# Mutating a helical minibinder against a cyclase

The starting design was an 82-residue minibinder modelled with two helices against a cyclase. Its first helix laid mostly hydrophobic side chains across a helical face of the target, and its second added contacts alongside.

Target sequence: MITLHIENTIADYDAWKAAFDRYDRARRDHHVLAYRISRPVDDPATVHIDLDFDTREDATAFVQVLEKIWQTPLSAGVSSTHAVPELRTLEEATAQPPLMSTPSPEAVQAMKANHAQVD

Starting binder: SKKKKRKKLRKALAAAIQFARGMMDMLLIQAIVLAEKKAKKEGMSAKKLEKKIEKLEKQADKELDELVKDLKKEFKEEMKKQ

Predicted complex (target, then binder):
Amino acid sequence: MITLHIENTIADYDAWKAAFDRYDRARRDHHVLAYRISRPVDDPATVHIDLDFDTREDATAFVQVLEKIWQTPLSAGVSSTHAVPELRTLEEATAQPPLMSTPSPEAVQAMKANHAQVD
Amino acid sequence: SKKKKRKKLRKALAAAIQFARGMMDMLLIQAIVLAEKKAKKEGMSAKKLEKKIEKLEKQADKELDELVKDLKKEFKEEMKKQ
């Protein structure tokens, strides 16, 4: 699996997101297996998009067309800067939940009662 | 074989054109939403907004046609290398 990392500075996030959501079926038809969208907390005009592909060839073909689209005047009207697209491999892990559960209120009361006992 | 490689290239061109069309549609939708927001903020008439949207649609069509021509040119050059 190859992940394509894209960064765009956009004119309006709501407009971008509305268009992005309406285009969901087309992304599936063009070899995008999954995607993630994020925005820097301190720079919300910048959108980071990760797109997952089966093969490097599919990701490279996507970038080649994307770069041509970024040269169009229509693109310039809705975005201003594009970081150089980057192909990545990912490694993921999930932190394990704590093994201990929270004791019930009844158990807490029982522990308090036992502790108060004296010889 | 050359026949199998040419078939693969023709499929790749068709996929690139479909992708370019979709991306231009996404850009057009963004531009329309921005125009609608600006029109509401400025009190623009519905007729004036409609004309702006028509211009954006024509612009998207023209730019897509140019992009498709560029893709076809690159495909022809790639076929010569085979």
């Amino acid at each position: 699996m190859i992940t394509l990392h894209i960064e765009n500075t956009i004119a309006d996030y709501d407009a971008w997101k509305a268009a992005f959501d309406r285009y969901d079926r087309a992304r599936r038809d063009h070899h995008v297996l999954a995607y993630r969208i994020s925005r820097p907390v301190d720079d919300p005009a910048t959108v980071h998009i990760d797109l997952d592909f089966d093969t490097r060839e599919d990701a490279t073909a996507f970038v080649q067309v994307l770069e041509k689209i970024w040269q169009t005047p229509l693109s310039a009207g809705v975005s201003s800067t594009h970081a150089v697209p980057e192909l990545r491999t990912l490694e993921e892990a999930t932190a394990q939940p704590p093994l201990m559960s929270t004791p019930s209120p009844e158990a807490v009361q029982a522990m308090k009662a036992n502790h108060a006992q004296v010889d | 074989s050359k026949k199998k490689k040419r078939k693969k290239l023709r499929k790749a061109l068709a996929a690139a054109i479909q992708f370019a069309r979709g991306m231009m549609d996404m850009l057009l939708i963004q531009a329309i939403v921005l125009a609608e927001k600006k029109a509401k903020k400025e009190g623009m008439s519905a007729k004036k907004l409609e004309k702006k949207i028509e211009k954006l649609e024509k612009q998207a069509d023209k730019e897509l046609d140019e992009l498709v021509k560029d893709l076809k040119k690159e495909f022809k050059e790639e076929m010569k290398k085979q």

All structures and rankings here are predictions, with no affinity measurements behind them. Each design was made from, and compared with, the best so far, called the reference. Mutated residues always belong to the binder.

## E63K+L71N

E63 lay against target P73 and L74, hydrogen-bonding to the L74 backbone, while L71 touched target K68. The design ranked far worse. No reliable pose emerged, so any explanation is tentative, but lysine cannot replace glutamate as a hydrogen-bond acceptor.

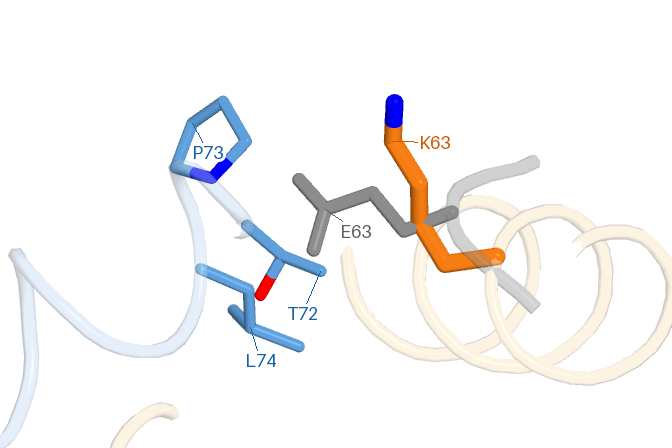
E63K near target T72, P73 and L74, with the old side chain gray, the new one orange and target residues blue. Here and below, any dashes link polar atoms that lie close in one sampled model; the discussion ignores those that don't recur across predictions.

## G22Y+L27H+E63S+L67M

G22 grazed target Y23, L27 covered target I69, L74 and S75, E63 held its backbone bond, and L67 met target K68. The calculation disfavored this set. Tyrosine and methionine added contacts and histidine kept leucine's, but serine reached only target T72. The lost hydrogen bond may have outweighed the extra packing.

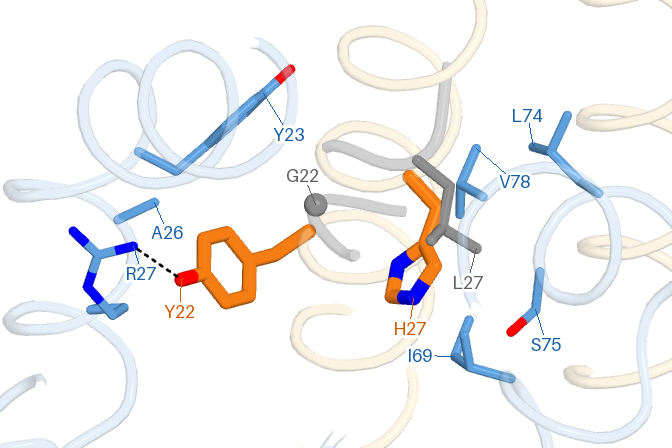
L27H and G22Y, with target Y23, A26, I69 and L74.

## A20V+M23K+L27N+I29V

A20 brushed target V65 and I69, M23 and L27 both packed on I69, and I29 met target A19 and R22. This combination ranked far worse. N27 left I69, V29 shifted to target A15, and K23 put a charge against I69, plausibly a costly mismatch with hydrophobic surface.

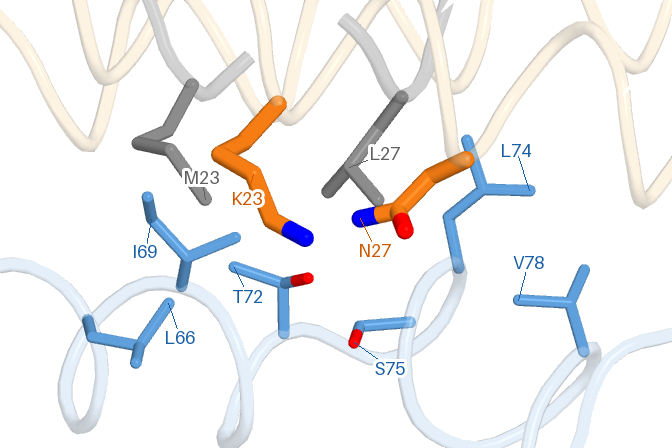
L27N and M23K, with target L66, I69, L74 and S75.

## D25N+L64Y

Neither D25 nor L64 had a steady target contact. The design ranked better and became the reference. The new residues made no steady contacts either, but binder F19 gained target A61, and M23 gained target F62 and V65, while M24 lost target L74. The benefit was perhaps indirect, through how the first helix sat.

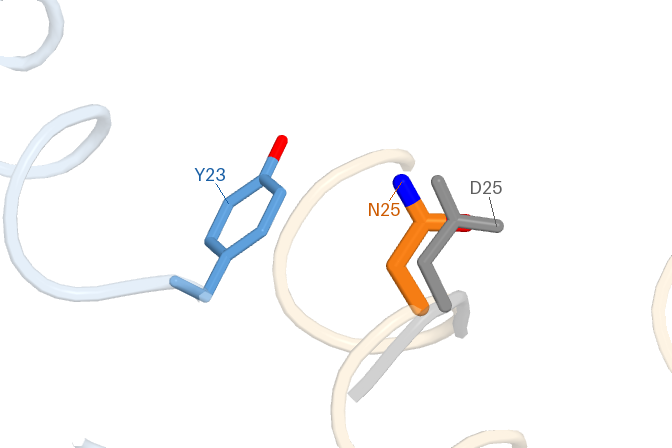
D25N, with target Y23.

## Q18N+F19L+I29V+L71F

Q18 touched target H30; F19 covered target H30, A61, F62 and V65; I29 met target A19 and R22; and L71 touched target K68. The calculation favored these mutations, and all four were carried forward into a new reference. N18 added a hydrogen bond to H30 and F71 reached V65, while L19 gave up only A61 and V29 kept its partners. Either gain could have helped, but neither was isolated.

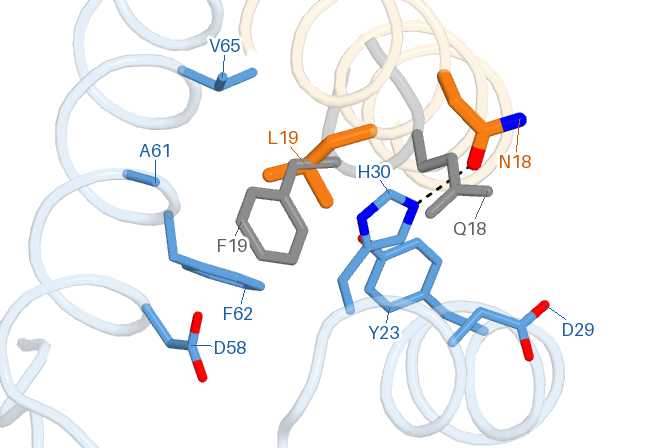
F19L and Q18N, with target H30, A61, F62 and V65.

## L28F+Q30E

L28 skimmed target L74, and Q30 rested on target A15, W16 and V78. The ranking was essentially unchanged, so the reference stayed. Phenylalanine remained peripheral, and glutamate, with nearly glutamine's shape, kept the same partners.

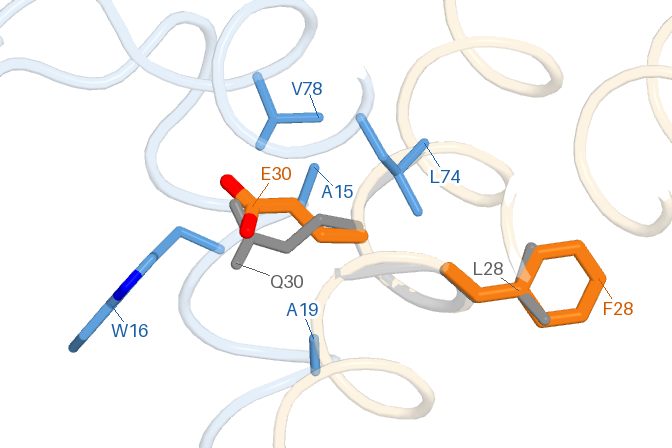
Q30E and L28F, with target A15, W16, L74 and V78.

## A20N+M24K+E63S+F71W

A20 lay at the edge of target V65 and I69, M24 packed on I69, E63 bonded to the target backbone, and F71 covered target V65 and K68. The calculation strongly disfavored the design. N20 engaged V65 and W71 added target Q64, but K24 mostly withdrew and S63 lost the bond. Those losses probably dominated.

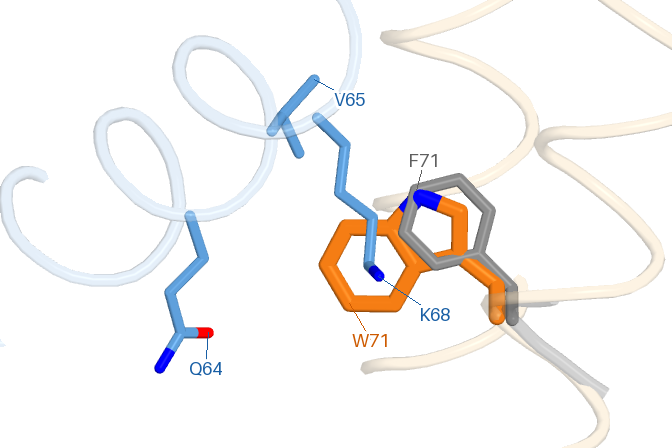
F71W, with target Q64, V65 and K68.

## N18T+M23Y

N18 hydrogen-bonded to target H30, and M23 nestled among target F62, V65, L66 and I69. This pair ranked worse. T18 moved to target A26, and Y23 gained a hydrogen bond to target W70 but left F62 and V65. Binder M24 and L27 also lost I69, suggesting that new polar bonds came at the expense of hydrophobic packing.

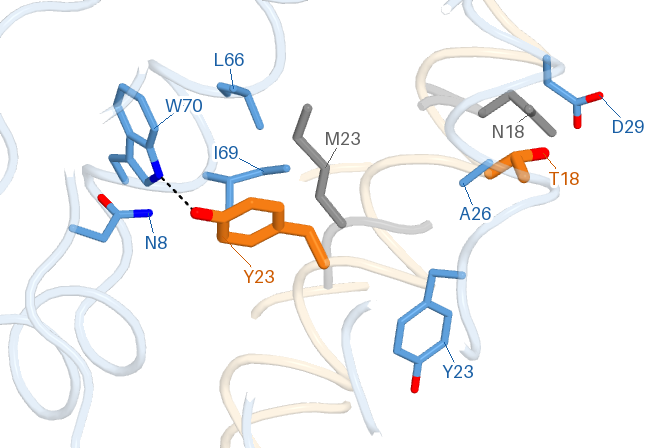
M23Y and N18T, with target A26, L66, I69 and W70.

## M23K+K37Q+E54K+F71L

M23 filled that hydrophobic patch, K37 formed salt bridges with target D12 and D14, E54 had no steady partner, and F71 covered target V65 and K68. The result ranked far worse. Q37 traded the salt bridges for a hydrogen bond to D12, and L71 lost V65. K23 lost target V65 and L66 and sat near the like-charged target R27, making it a likely culprit.

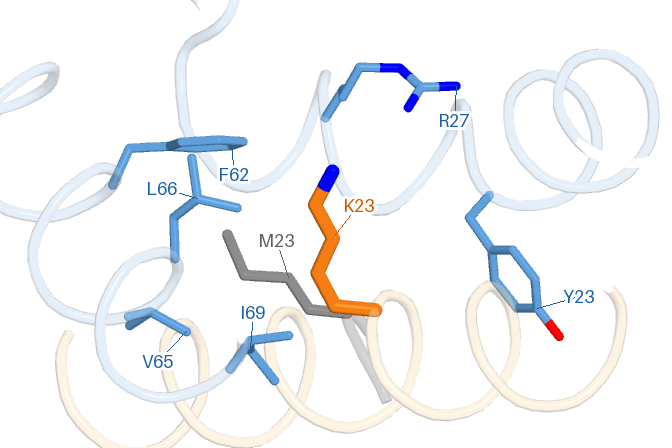
M23K, with target R27, F62, V65, L66 and I69.

## Q59S+E63T

Q59 only brushed target P73 and L74, where E63 packed and hydrogen-bonded. The pair was disfavored. S59 had no steady contact and T63 touched only target T72. Since Q59 had offered little, threonine's failure to keep the backbone bond was the likelier cause.

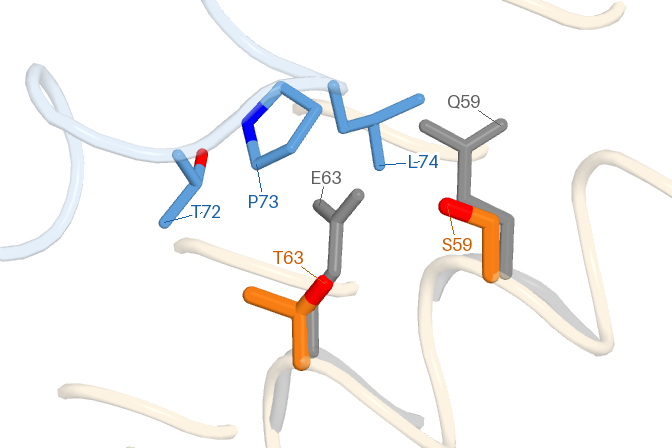
E63T and Q59S, with target T72, P73 and L74.

## F71K+E74D

F71 leaned on target V65 and K68, and binder E74 formed a salt bridge with K68. The design ranked level with the reference and was not kept. Both interactions vanished, with K71 merely grazing target Q64, so this end of the second helix apparently contributed little.

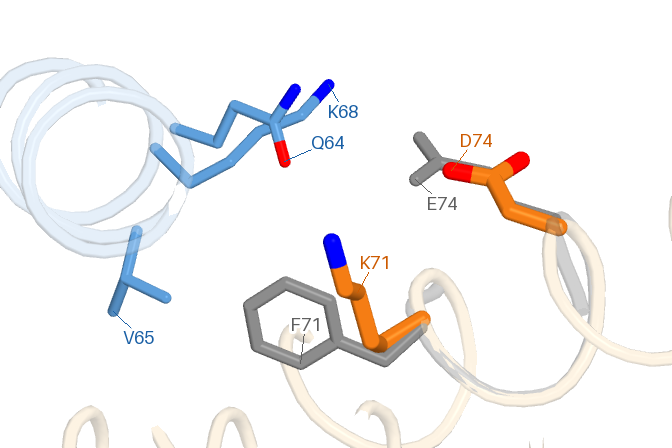
F71K and E74D, with target Q64, V65 and K68.

## M24L+L56R+E63F+F71Y

M24 touched target I69, L56 skimmed target L74, E63 bonded to its backbone, and F71 met target V65 and K68. These mutations ranked worse. L24 and R56 kept similar contacts, while Y71 lost V65. F63 packed on target T72 and P73, but bulk seemingly could not replace the hydrogen bond.

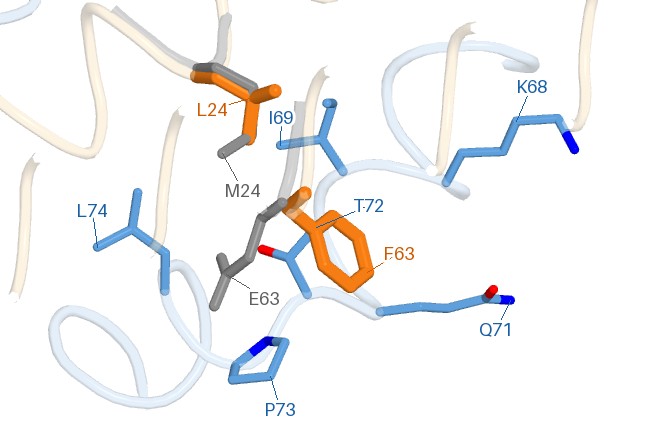
E63F and M24L, with target I69, T72, P73 and L74.

## M23F+L27N+K37R+F71L

M23 occupied the hydrophobic patch, L27 covered target I69, L74 and S75, K37 paired with target D12 and D14, and F71 met target V65 and K68. The calculation showed no real preference, and the reference stood. F23 kept all of methionine's partners, N27 swapped I69 for target V78, R37 retained the D12 bridge, and L71 kept K68. With L27N tolerated here, M23K became the stronger suspect in their earlier combination.

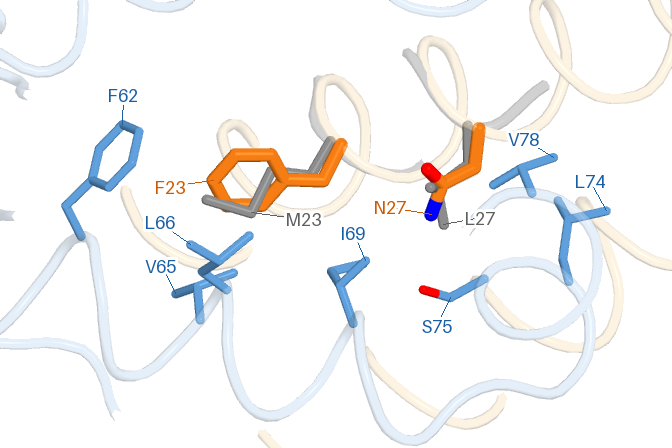
M23F and L27N, with target F62, V65, L66, I69 and L74.

## Q30E+F71L

Q30 sat on target A15, W16 and V78, and F71 on target V65 and K68. This ranked about the same and was set aside. E30 preserved its contacts and L71 lost V65, further suggesting that the ring at binder position 71 was dispensable.

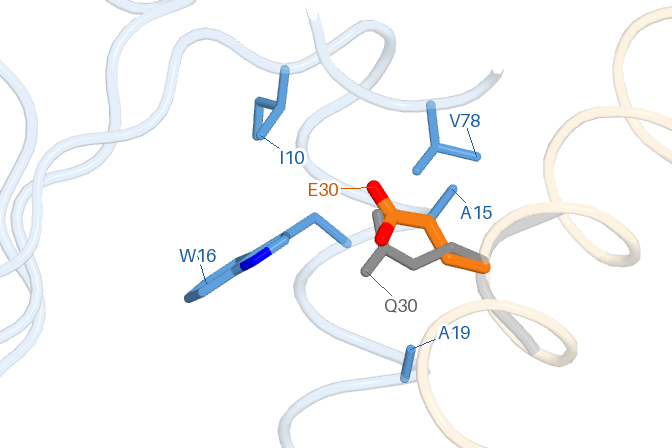
Q30E, with target A15, W16 and V78.

## A15R+L19K+L28E+L56F

Binder A15 grazed target H30, L19 packed on target H30, F62 and V65, and L28 and L56 skimmed target L74. The set was disfavored. R15 found no steady partner, and E28 and F56 stayed marginal. K19 and the neighboring N18 both lost H30, so placing a charge beside F62 and V65 may have unsettled this end of the interface.

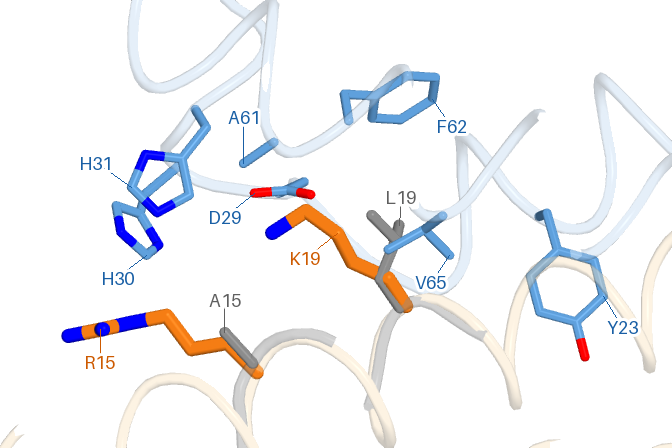
L19K and A15R, with target H30, F62 and V65.

## M24F+L28A+Q30D+L67Q

M24 met target I69, L28 brushed target L74, Q30 lay on target A15, W16 and V78, and L67 on target K68 and T72. The design ranked worse. F24 added T72 and A28 stayed peripheral, but the shorter D30 left A15 and W16, and Q67 hardly made contact. Binder M23 also lost target F62 and V65, so the cost probably came from looser packing at several sites.

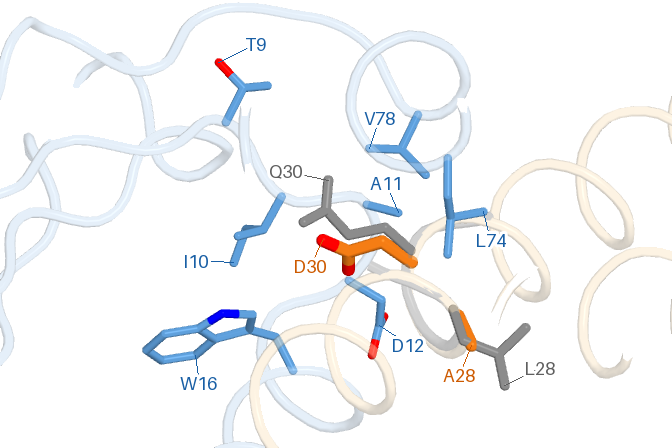
Q30D and L28A, with the old binder laid onto the new pose beside target A11, W16, L74 and V78.

## E63V+L67Q

E63 bonded to the backbone of target L74, and L67 packed on target K68 and T72. The calculation strongly disfavored the pair. V63 touched only T72 and Q67 made just glancing contacts, which likely weakened two neighboring supports of the second helix.

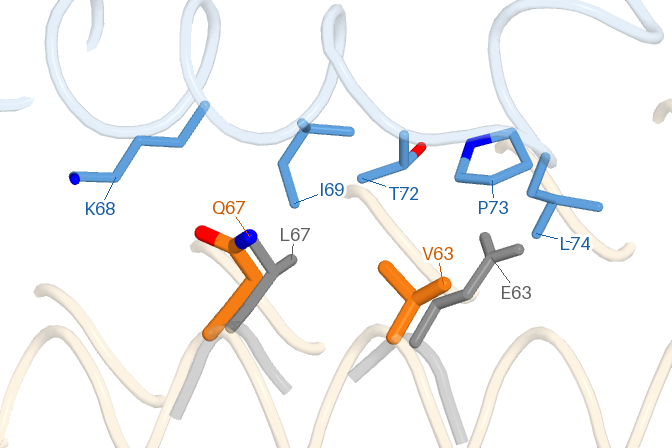
E63V and L67Q, with target K68, I69, T72, P73 and L74.

## The final design and what the target wants

The best design combined D25N+L64Y with Q18N+F19L+I29V+L71F. It ranked far better than the start and had a confidently predicted interface.

Final binder: SKKKKRKKLRKALAAAINLARGMMNMLLVQAIVLAEKKAKKEGMSAKKLEKKIEKLEKQADKEYDELVKDFKKEFKEEMKKQ

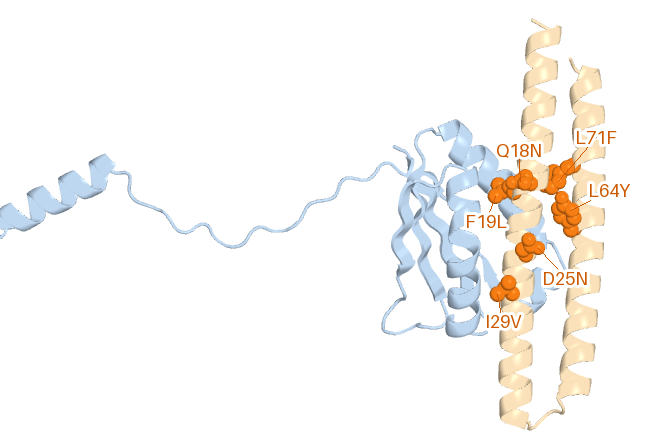
The final complex, with the target pale blue, the binder pale orange and side chains that differ from the start as orange spheres.

The predictions favor hydrophobic side chains over target F62, V65, L66 and I69: leucine at binder position 19 and methionine or phenylalanine at 23. Designs with lysine at 19, 23 or 24, or tyrosine at 23, ranked worse, although none of these mutations was tested alone.

Glutamate at binder position 63 was the most consistent preference. Every design that replaced it was disfavored, probably because its length and carboxylate suit the backbone of target L74. Leucine at 67 also looks worth keeping.

Elsewhere on the binder, the calculation supports asparagine at 18 for target H30, glutamine or glutamate at 30 against target W16, and a positive charge at 37 for target D12. Positions 27, 28, 71 and 74 appeared more forgiving. The changes to avoid are those that put charge on the hydrophobic patch or give up the backbone hydrogen bond, even when they add contacts nearby.